# Substitutions in a minibinder against an Activator of Hsp90 ATPase homologue

The target is the Activator of Hsp90 ATPase homologue 1/2-like C-terminal domain-containing protein from Alphaproteobacteria.

Target sequence: MSIVEGTVDLTRDFDQPIAEVFAAWSSEDAQRTWGEPGEGWEMSFERFRFHVGETDICRFGPKGGPQYINENRYLLIEPEQRIVYATSLKSADRLTFAGTLAITFETTGDGTRMRLIEQGLYFDGQDDVAGHRSGWEGMLESLGKYLRGRR

Starting binder sequence: SLAELVRIAREAGTWRAFYVELKRWIRRQKGGEPDDESVPLSPYAFFYLGKKVREALAAAGDTSVVDEDDLAD

Predicted structure:
Amino acid sequence: MSIVEGTVDLTRDFDQPIAEVFAAWSSEDAQRTWGEPGEGWEMSFERFRFHVGETDICRFGPKGGPQYINENRYLLIEPEQRIVYATSLKSADRLTFAGTLAITFETTGDGTRMRLIEQGLYFDGQDDVAGHRSGWEGMLESLGKYLRGRR
Amino acid sequence: SLAELVRIAREAGTWRAFYVELKRWIRRQKGGEPDDESVPLSPYAFFYLGKKVREALAAAGDTSVVDEDDLAD
């Protein structure tokens, strides 16, 4: 049995204004779009409230492979400024990761600088920070494509 | 490398088979045995790498990897 600490700290600049970048996090349709897993995966939001004190639940995983449950309990939502939530991942009813994620938004001229910090604990070798870093890097790349594609 | 993963996907022929091989590939990159469940397998990396391969095939117009099986029903 083991517990390993790790932190992901990423900053990205987007050409879109803060309202659009923030809406990509606050809208279920937006998150489903830029977080779309594609062929061979399943993903669904069992709950999406985006409200302090509530827990949002996403179930996802490859078809025929391991399935995961992500739960995000919002601790702070400052519109267009900051989002903070407690976050966890479970697989097969076992907790594999638990931590805190914070997202901040700042104007950079006509665009937005977004910083994402995920700090947490990785249990029993079932997940690790290097994987979370690479996963978030890719998800933020997809967010950028979504924002640029608008449609 | 993404090119290696794309080749693995083409050889697998279906997305289900590819994700089996992707799991093994990730564990090998960490110096572990492909089927050793004690070697970490982050769901975020697993998800993202699969997405990158799918996007690369789509950008190339390659439809050779299909939804298998058909998860009929």
């Amino acid at each position: 049995m083991s517990i390993v600490e790790g932190t992901v700290d990423l900053t990205r600049d987007f050409d879109q204004p803060i309202a659009e970048v923030f809406a990509a996090w606050s809208s279920e349709d937006a998150q489903r779009t830029w977080g779309e897993p594609g062929e061979g995966w399943e993903m669904s939001f069992e709950r999406f409230r985006f409200h302090v004190g509530e827990t949002d639940i996403c179930r996802f995983g490859p078809k025929g492979g391991p399935q995961y449950i992500n739960e995000n309990r919002y601790l702070l939502i400052e519109p267009e400024q900051r989002i903070v939530y407690a976050t966890s991942l479970k697989s097969a009813d076992r907790l594999t990761f638990a931590g805190t994620l914070a997202i901040t938004f700042e104007t950079t001229g006509d665009g937005t600088r977004m910083r994402l910090i995920e700090q947490g604990l990785y249990f029993d070798g079932q997940d690790d920070v290097a994987g979370h870093r690479s996963g978030w890097e890719g998800m933020l790349e997809s967010l950028g494509k979504y924002l640029r594609g608008r449609r | 490398s993404l090119a290696e993963l794309v080749r693995i996907a083409r050889e697998a022929g279906t997305w289900r088979a590819f994700y089996v091989e992707l799991k093994r590939w990730i564990r090998r990159q960490k110096g572990g045995e492909p089927d050793d469940e004690s070697v970490p397998l982050s769901p975020y990396a697993f998800f993202y790498l699969g997405k990158k391969v799918r996007e690369a095939l789509a950008a190339a117009g390659d439809t050779s990897v299909v939804d298998e099986d058909d998860l009929a029903d």

Every structure and binding effect described here is computed rather than measured.

## The binder's third helix and its surroundings

The binder's Ala45 rests against target Gly131. If Ala45 is changed to Glu, would you expect a stronger or weaker binder?

Result: Much stronger, by prediction, and Glu45 is carried forward. It keeps the Gly131 contact and reaches target Ser134, despite lying near negatively charged Asp128. Hydrogen bonds also appear elsewhere, to target Gln126 and Glu39, so better overall seating may outweigh the repulsion.

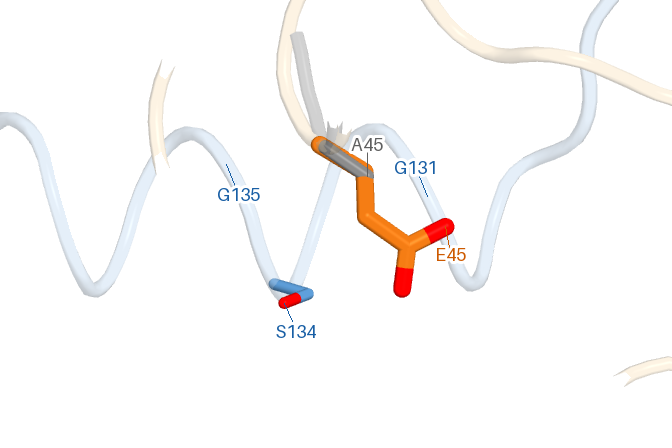
Ala45 to Glu, with the old side chain gray, the new one orange, and target Gly131, Ser134 and Gly135 blue. In every panel, a dashed line is a polar contact in that particular model; the text goes by what most predictions agree on, which may be fewer bonds.

The binder's Pro43 sits against target Phe60, Tyr68 and Leu89. Does Pro43 to Leu strengthen the binder's hold?

Result: No, predicted binding gets far weaker. Leucine touches Tyr68 and Leu89 but loses Phe60, suggesting that proline's compact ring fits this hydrophobic patch better.

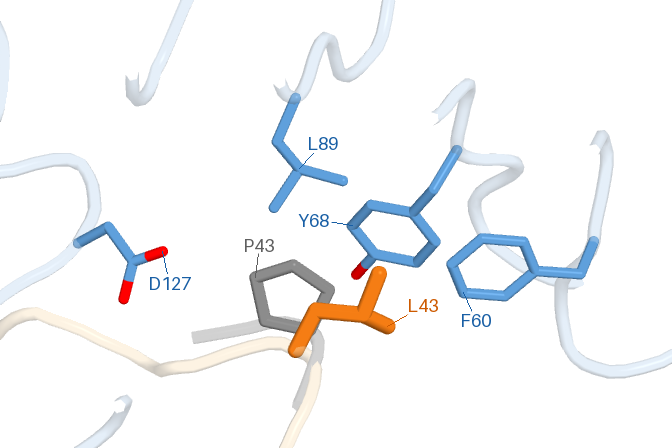
Pro43 to Leu beside target Phe60, Tyr68 and Leu89.

Lys23, in the binder's second helix, only grazes target Pro66. Does the Lys23 to Gln variant bind more tightly than the best design so far?

Result: No, it is predicted to bind less tightly. Glutamine makes fuller contact with Pro66, but binder Tyr19 loses a hydrogen bond and binder Tyr44 leaves target Phe60, which may cancel the local gain.

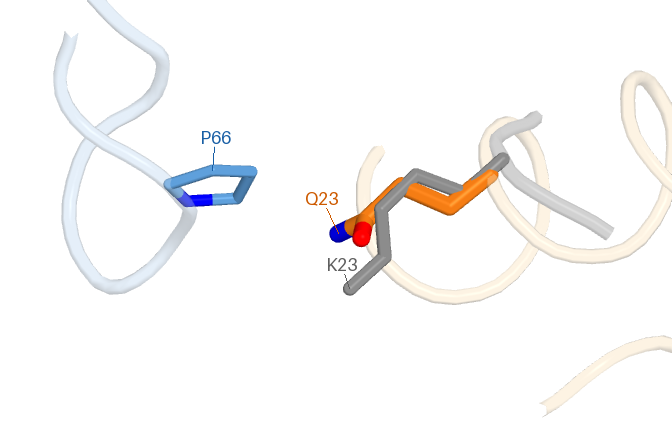
Lys23 to Gln beside target Pro66.

The binder's Phe46 lies against target Trp41, Pro62 and Pro66. Would Phe46 to Val make a stronger or weaker binder?

Result: Far weaker, as modelled. Valine reaches only Trp41 and is probably too short to cover the prolines as the aromatic ring does.

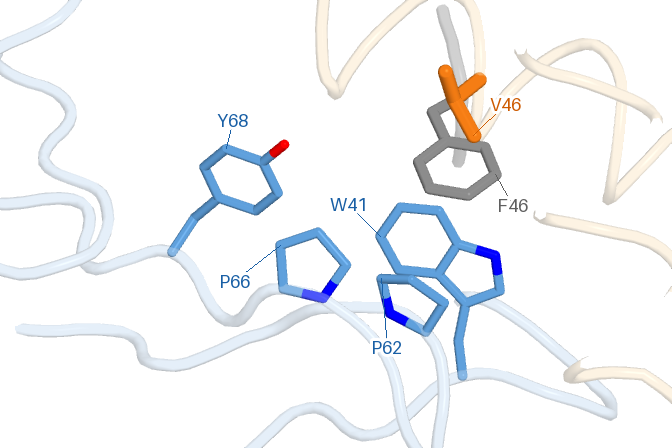
Phe46 to Val near target Trp41, Pro62 and Pro66.

Pro40, in the binder loop before the third helix, touches target Gly125, Asp127 and Asp128. Does Pro40 to Gln strengthen binding?

Result: No, predicted binding is far weaker. The complex cannot be modelled reliably, so no contacts explain the loss. Proline's rigidity may help hold the loop in shape.

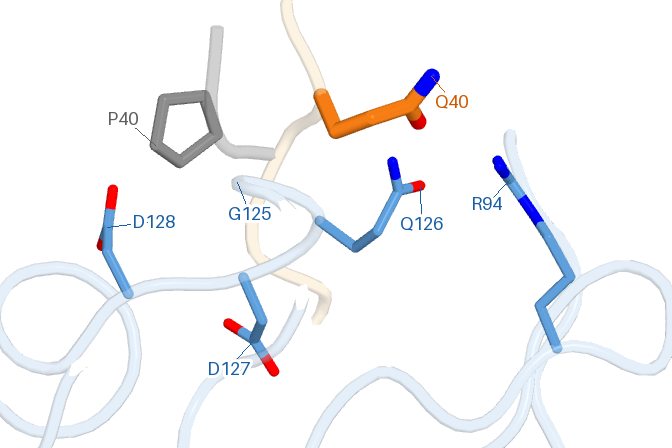
Pro40 to Gln with target Gly125, Asp127 and Asp128.

## Further along the third helix

The binder's Phe47 contacts target Glu36, Pro37, Trp41 and Met139. Does the Phe47 to Tyr variant bind more tightly than the best design so far?

Result: No, about as tightly in the prediction, and Phe47 stays. Tyrosine keeps all but the Glu36 contact and hydrogen-bonds to the backbone of target Gly35. That bond may only repay the cost of taking a hydroxyl out of water.

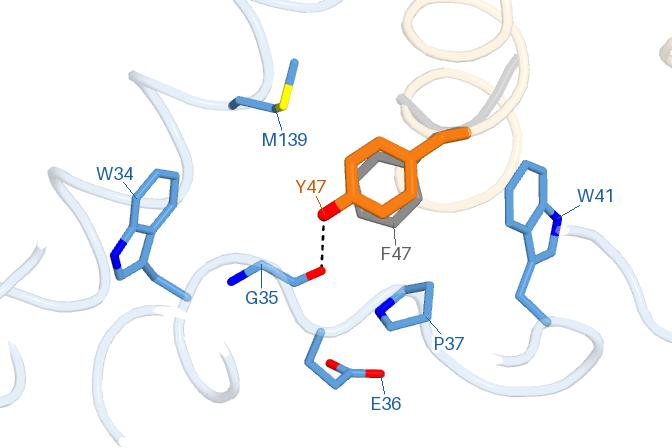
Phe47 to Tyr near target Gly35, Pro37, Trp41 and Met139.

With the same ring against the same neighbours, would Phe47 to Leu give a stronger or weaker binder?

Result: Neither; predicted binding is comparable, and Phe47 stays. Leucine keeps target Pro37 and Trp41 and trades Glu36 and Met139 for Phe60, so an aromatic ring seems optional here.

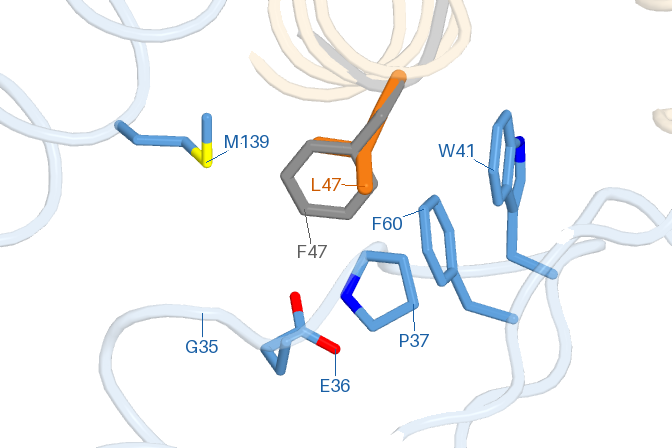
Phe47 to Leu near target Pro37, Trp41 and Phe60.

The binder's Tyr48 lies over Gly135 and Gly138 in a target helix. Does Tyr48 to Ile strengthen the binder's hold?

Result: Yes, it strengthens predicted binding, and Ile48 joins Glu45 in the best design so far. Isoleucine covers both glycines and adds target Met139. Glycines let a neighbouring helix come close, which probably suits a compact hydrophobic side chain.

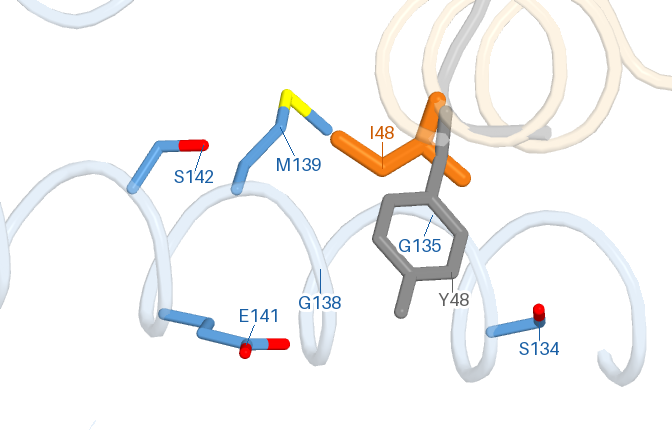
Tyr48 to Ile beside target Gly135, Gly138 and Met139.

## The target's aromatic patch and its borders

The binder's Tyr19, in the second helix, touches target Gly40, Trp41 and Pro62 and hydrogen-bonds to the Glu39 backbone. Does the Tyr19 to Val variant bind more tightly than the best design so far?

Result: No, less tightly, as computed. Only the Pro62 contact survives, probably because valine lacks the ring's reach and broad face.

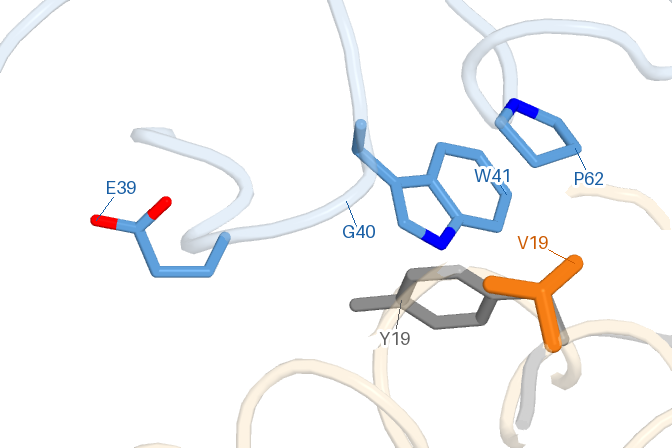
Tyr19 to Val near target Glu39, Gly40, Trp41 and Pro62.

Ser42, in the binder loop, hydrogen-bonds to target Asp127 and touches Gly131. If Ser42 is changed to Ala, is the binder stronger or weaker?

Result: Weaker, by prediction. Alanine still touches Gly131 but has no hydroxyl to offer Asp127, the likely cause of the loss.

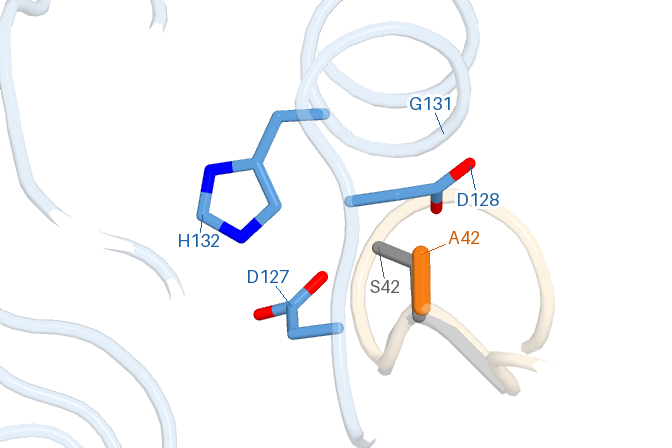
Ser42 to Ala beside target Asp127 and Gly131.

The binder's Phe47 still meets target Glu36, Pro37, Trp41 and Met139. With Ile48 now beside it, does Phe47 to Tyr strengthen binding?

Result: No, predicted binding stays roughly where it was, and tyrosine is not kept. It again exchanges the Glu36 contact for a hydrogen bond to target Gly35, apparently an even trade.

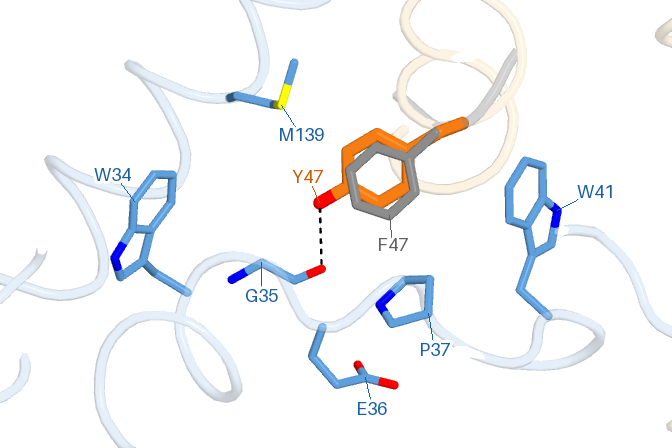
Phe47 to Tyr in the Ile48 design, near target Gly35, Pro37 and Trp41.

Starting from those same contacts, does the Phe47 to Leu variant bind more tightly than the best design so far?

Result: No, about as tightly in the model, so Phe47 remains. Leucine meets target Pro37, Trp41 and Phe60, apparently filling the space adequately. A new hydrogen bond from binder Lys51 to target Ser142 brings no evident benefit.

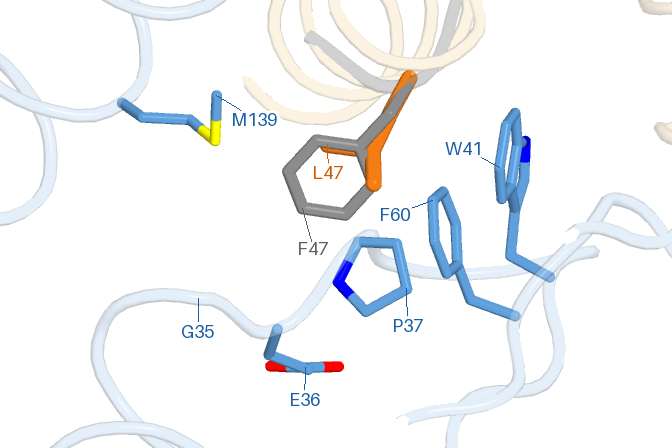
Phe47 to Leu in the Ile48 design, near target Pro37, Trp41 and Phe60.

The binder's Pro43 now rests on target Phe60 and Tyr68. Would Pro43 to Met make a stronger or weaker binder?

Result: Far weaker, as predicted. Methionine keeps both contacts and adds target Leu89 and a backbone hydrogen bond to Asp127, but bonds to target Glu39 and Gln126 disappear elsewhere. As with leucine, a larger, more flexible residue may disturb how the binder sits.

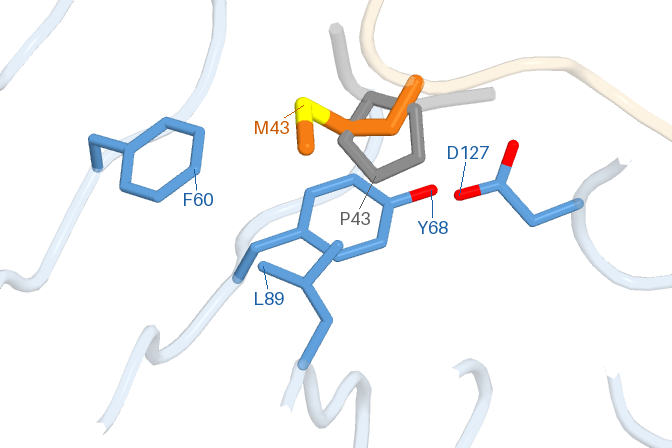
Pro43 to Met beside target Phe60, Tyr68, Leu89 and Asp127.

## Around the target's Glu39 and Trp41

Trp15, in the binder's second helix, leans on target Glu39. Does Trp15 to Lys strengthen the binder's hold?

Result: No, predicted binding gets much weaker. Lysine forms a salt bridge with Glu39, but contacts with target Trp34, Pro66 and Gln126 are lost elsewhere. The charge pair probably cannot replace the broad support of tryptophan's rings.

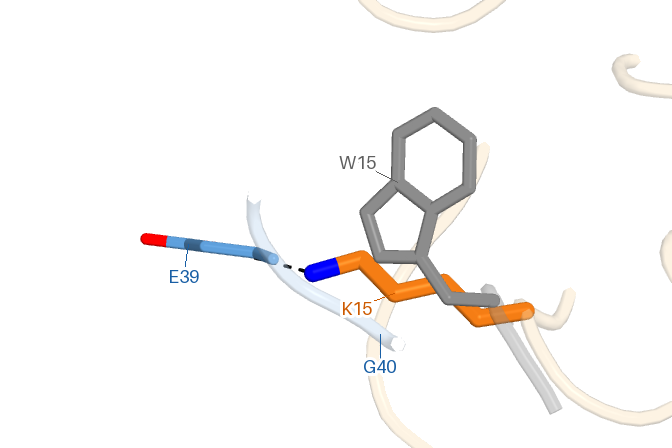
Trp15 to Lys beside target Glu39 and Gly40.

The binder's Phe46 now spans target Trp41, Pro62, Pro66 and Tyr68. Does the Phe46 to Ala variant bind more tightly than the best design so far?

Result: No, far less tightly, by prediction. Like valine, alanine retains only Trp41, reinforcing the inference that this site needs a large hydrophobic side chain.

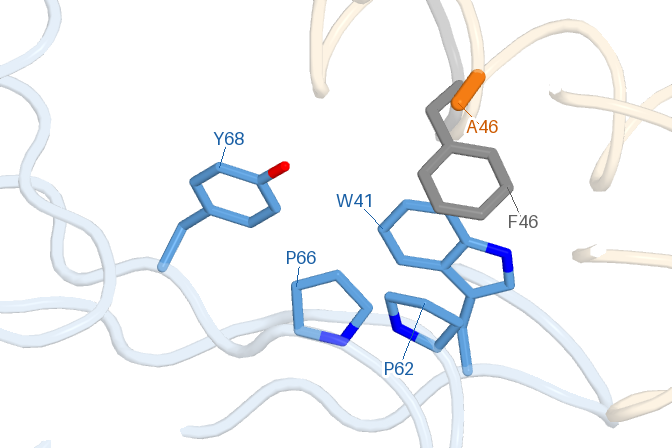
Phe46 to Ala near target Trp41, Pro62, Pro66 and Tyr68.

Arg54, in the binder's third helix, forms a salt bridge with target Glu36 and touches Gly38 and Glu39. Would Arg54 to Ala give a stronger or weaker binder?

Result: Stronger, as modelled, and Ala54 is carried forward. Alanine gives up the salt bridge but keeps the other contacts, while binder Lys51 settles against target Gly38. A small, helix-favoring residue may ease crowding against this loop.

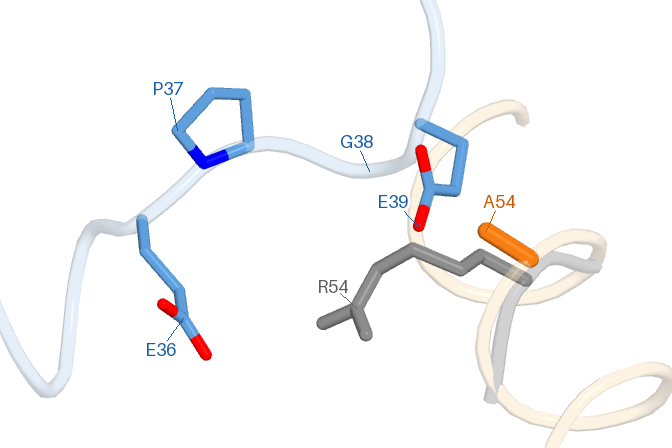
Arg54 to Ala beside target Glu36, Gly38 and Glu39.

The binder's Tyr19 covers target Gly40, Trp41 and Pro62, with hydrogen bonds to Trp41 and the Glu39 backbone. Does Tyr19 to Phe strengthen binding?

Result: No, predicted binding is about unchanged, and Tyr19 stays. Phenylalanine loses the hydrogen bonds but preserves the packing. Together with the valine variant, this suggests that the ring matters more than the hydroxyl.

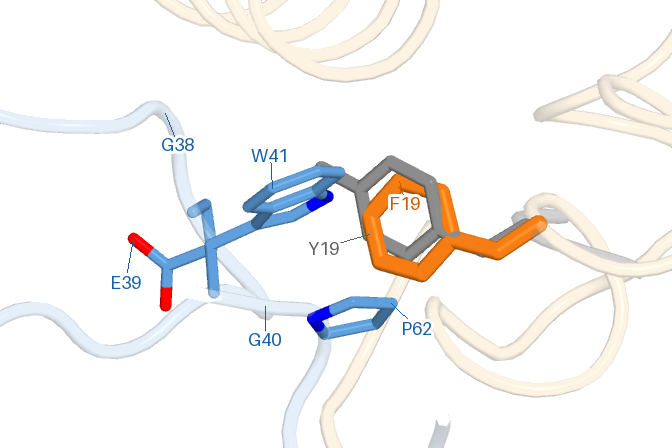
Tyr19 to Phe near target Glu39, Gly40, Trp41 and Pro62.

The binder's Phe47 now touches target Pro37, Trp41, Phe60 and Met139. Does the Phe47 to Ile variant bind more tightly than the best design so far?

Result: No, it is predicted to bind far less tightly. Isoleucine meets Pro37, Trp41 and Phe60 just as leucine does, so its own contacts do not explain the difference. Its branching next to the backbone may shift the helix, consistent with binder Tyr19 losing its bond to target Trp41 and its contact with Pro62.

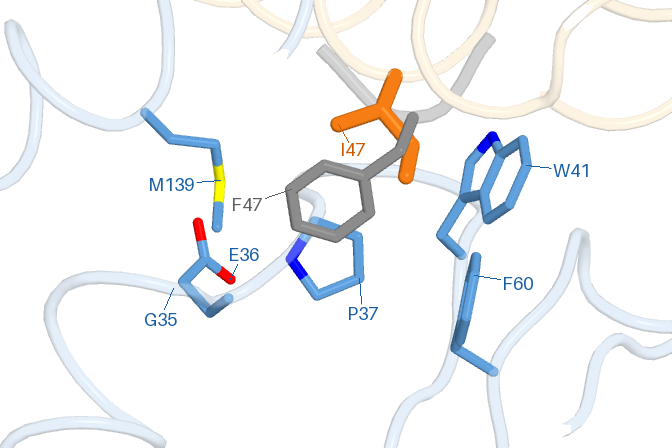
Phe47 to Ile near target Pro37, Trp41, Phe60 and Met139.

## The whole interface

The best design overall combines Ala45 to Glu, Tyr48 to Ile and Arg54 to Ala. It is predicted to bind far better than the start, with a confidently modelled interface.

Final binder sequence: SLAELVRIAREAGTWRAFYVELKRWIRRQKGGEPDDESVPLSPYEFFILGKKVAEALAAAGDTSVVDEDDLAD

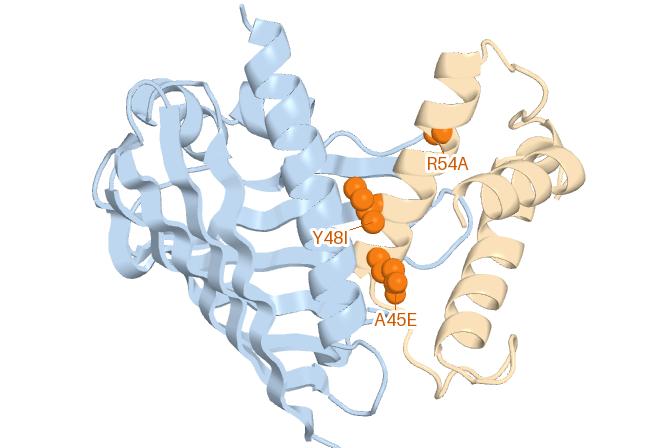
The final complex, with the target pale blue, the binder pale orange, and binder Glu45, Ile48 and Ala54 as orange spheres.

The predictions favor a hydrophobic binder face against the target's Trp41, Phe60 and neighbouring prolines: a large ring at 46, Tyr or Phe at 19, and Phe, Tyr or Leu at 47. Binder Tyr44 also packs extensively, though no variant tests it. Around this core, they favor keeping the binder's broad Trp15, rigid Pro40 and Pro43, and the Ser42 hydroxyl that meets target Asp127. Glu45 and Ile48 suit the target's glycine-rich helix, and small Ala54 suits its Gly38 loop.

They argue against shrinking binder positions 19 or 46, enlarging 43, or placing isoleucine at 47. An added hydrogen bond or salt bridge does not by itself improve predicted binding, and shape appears to be the better guide on this target.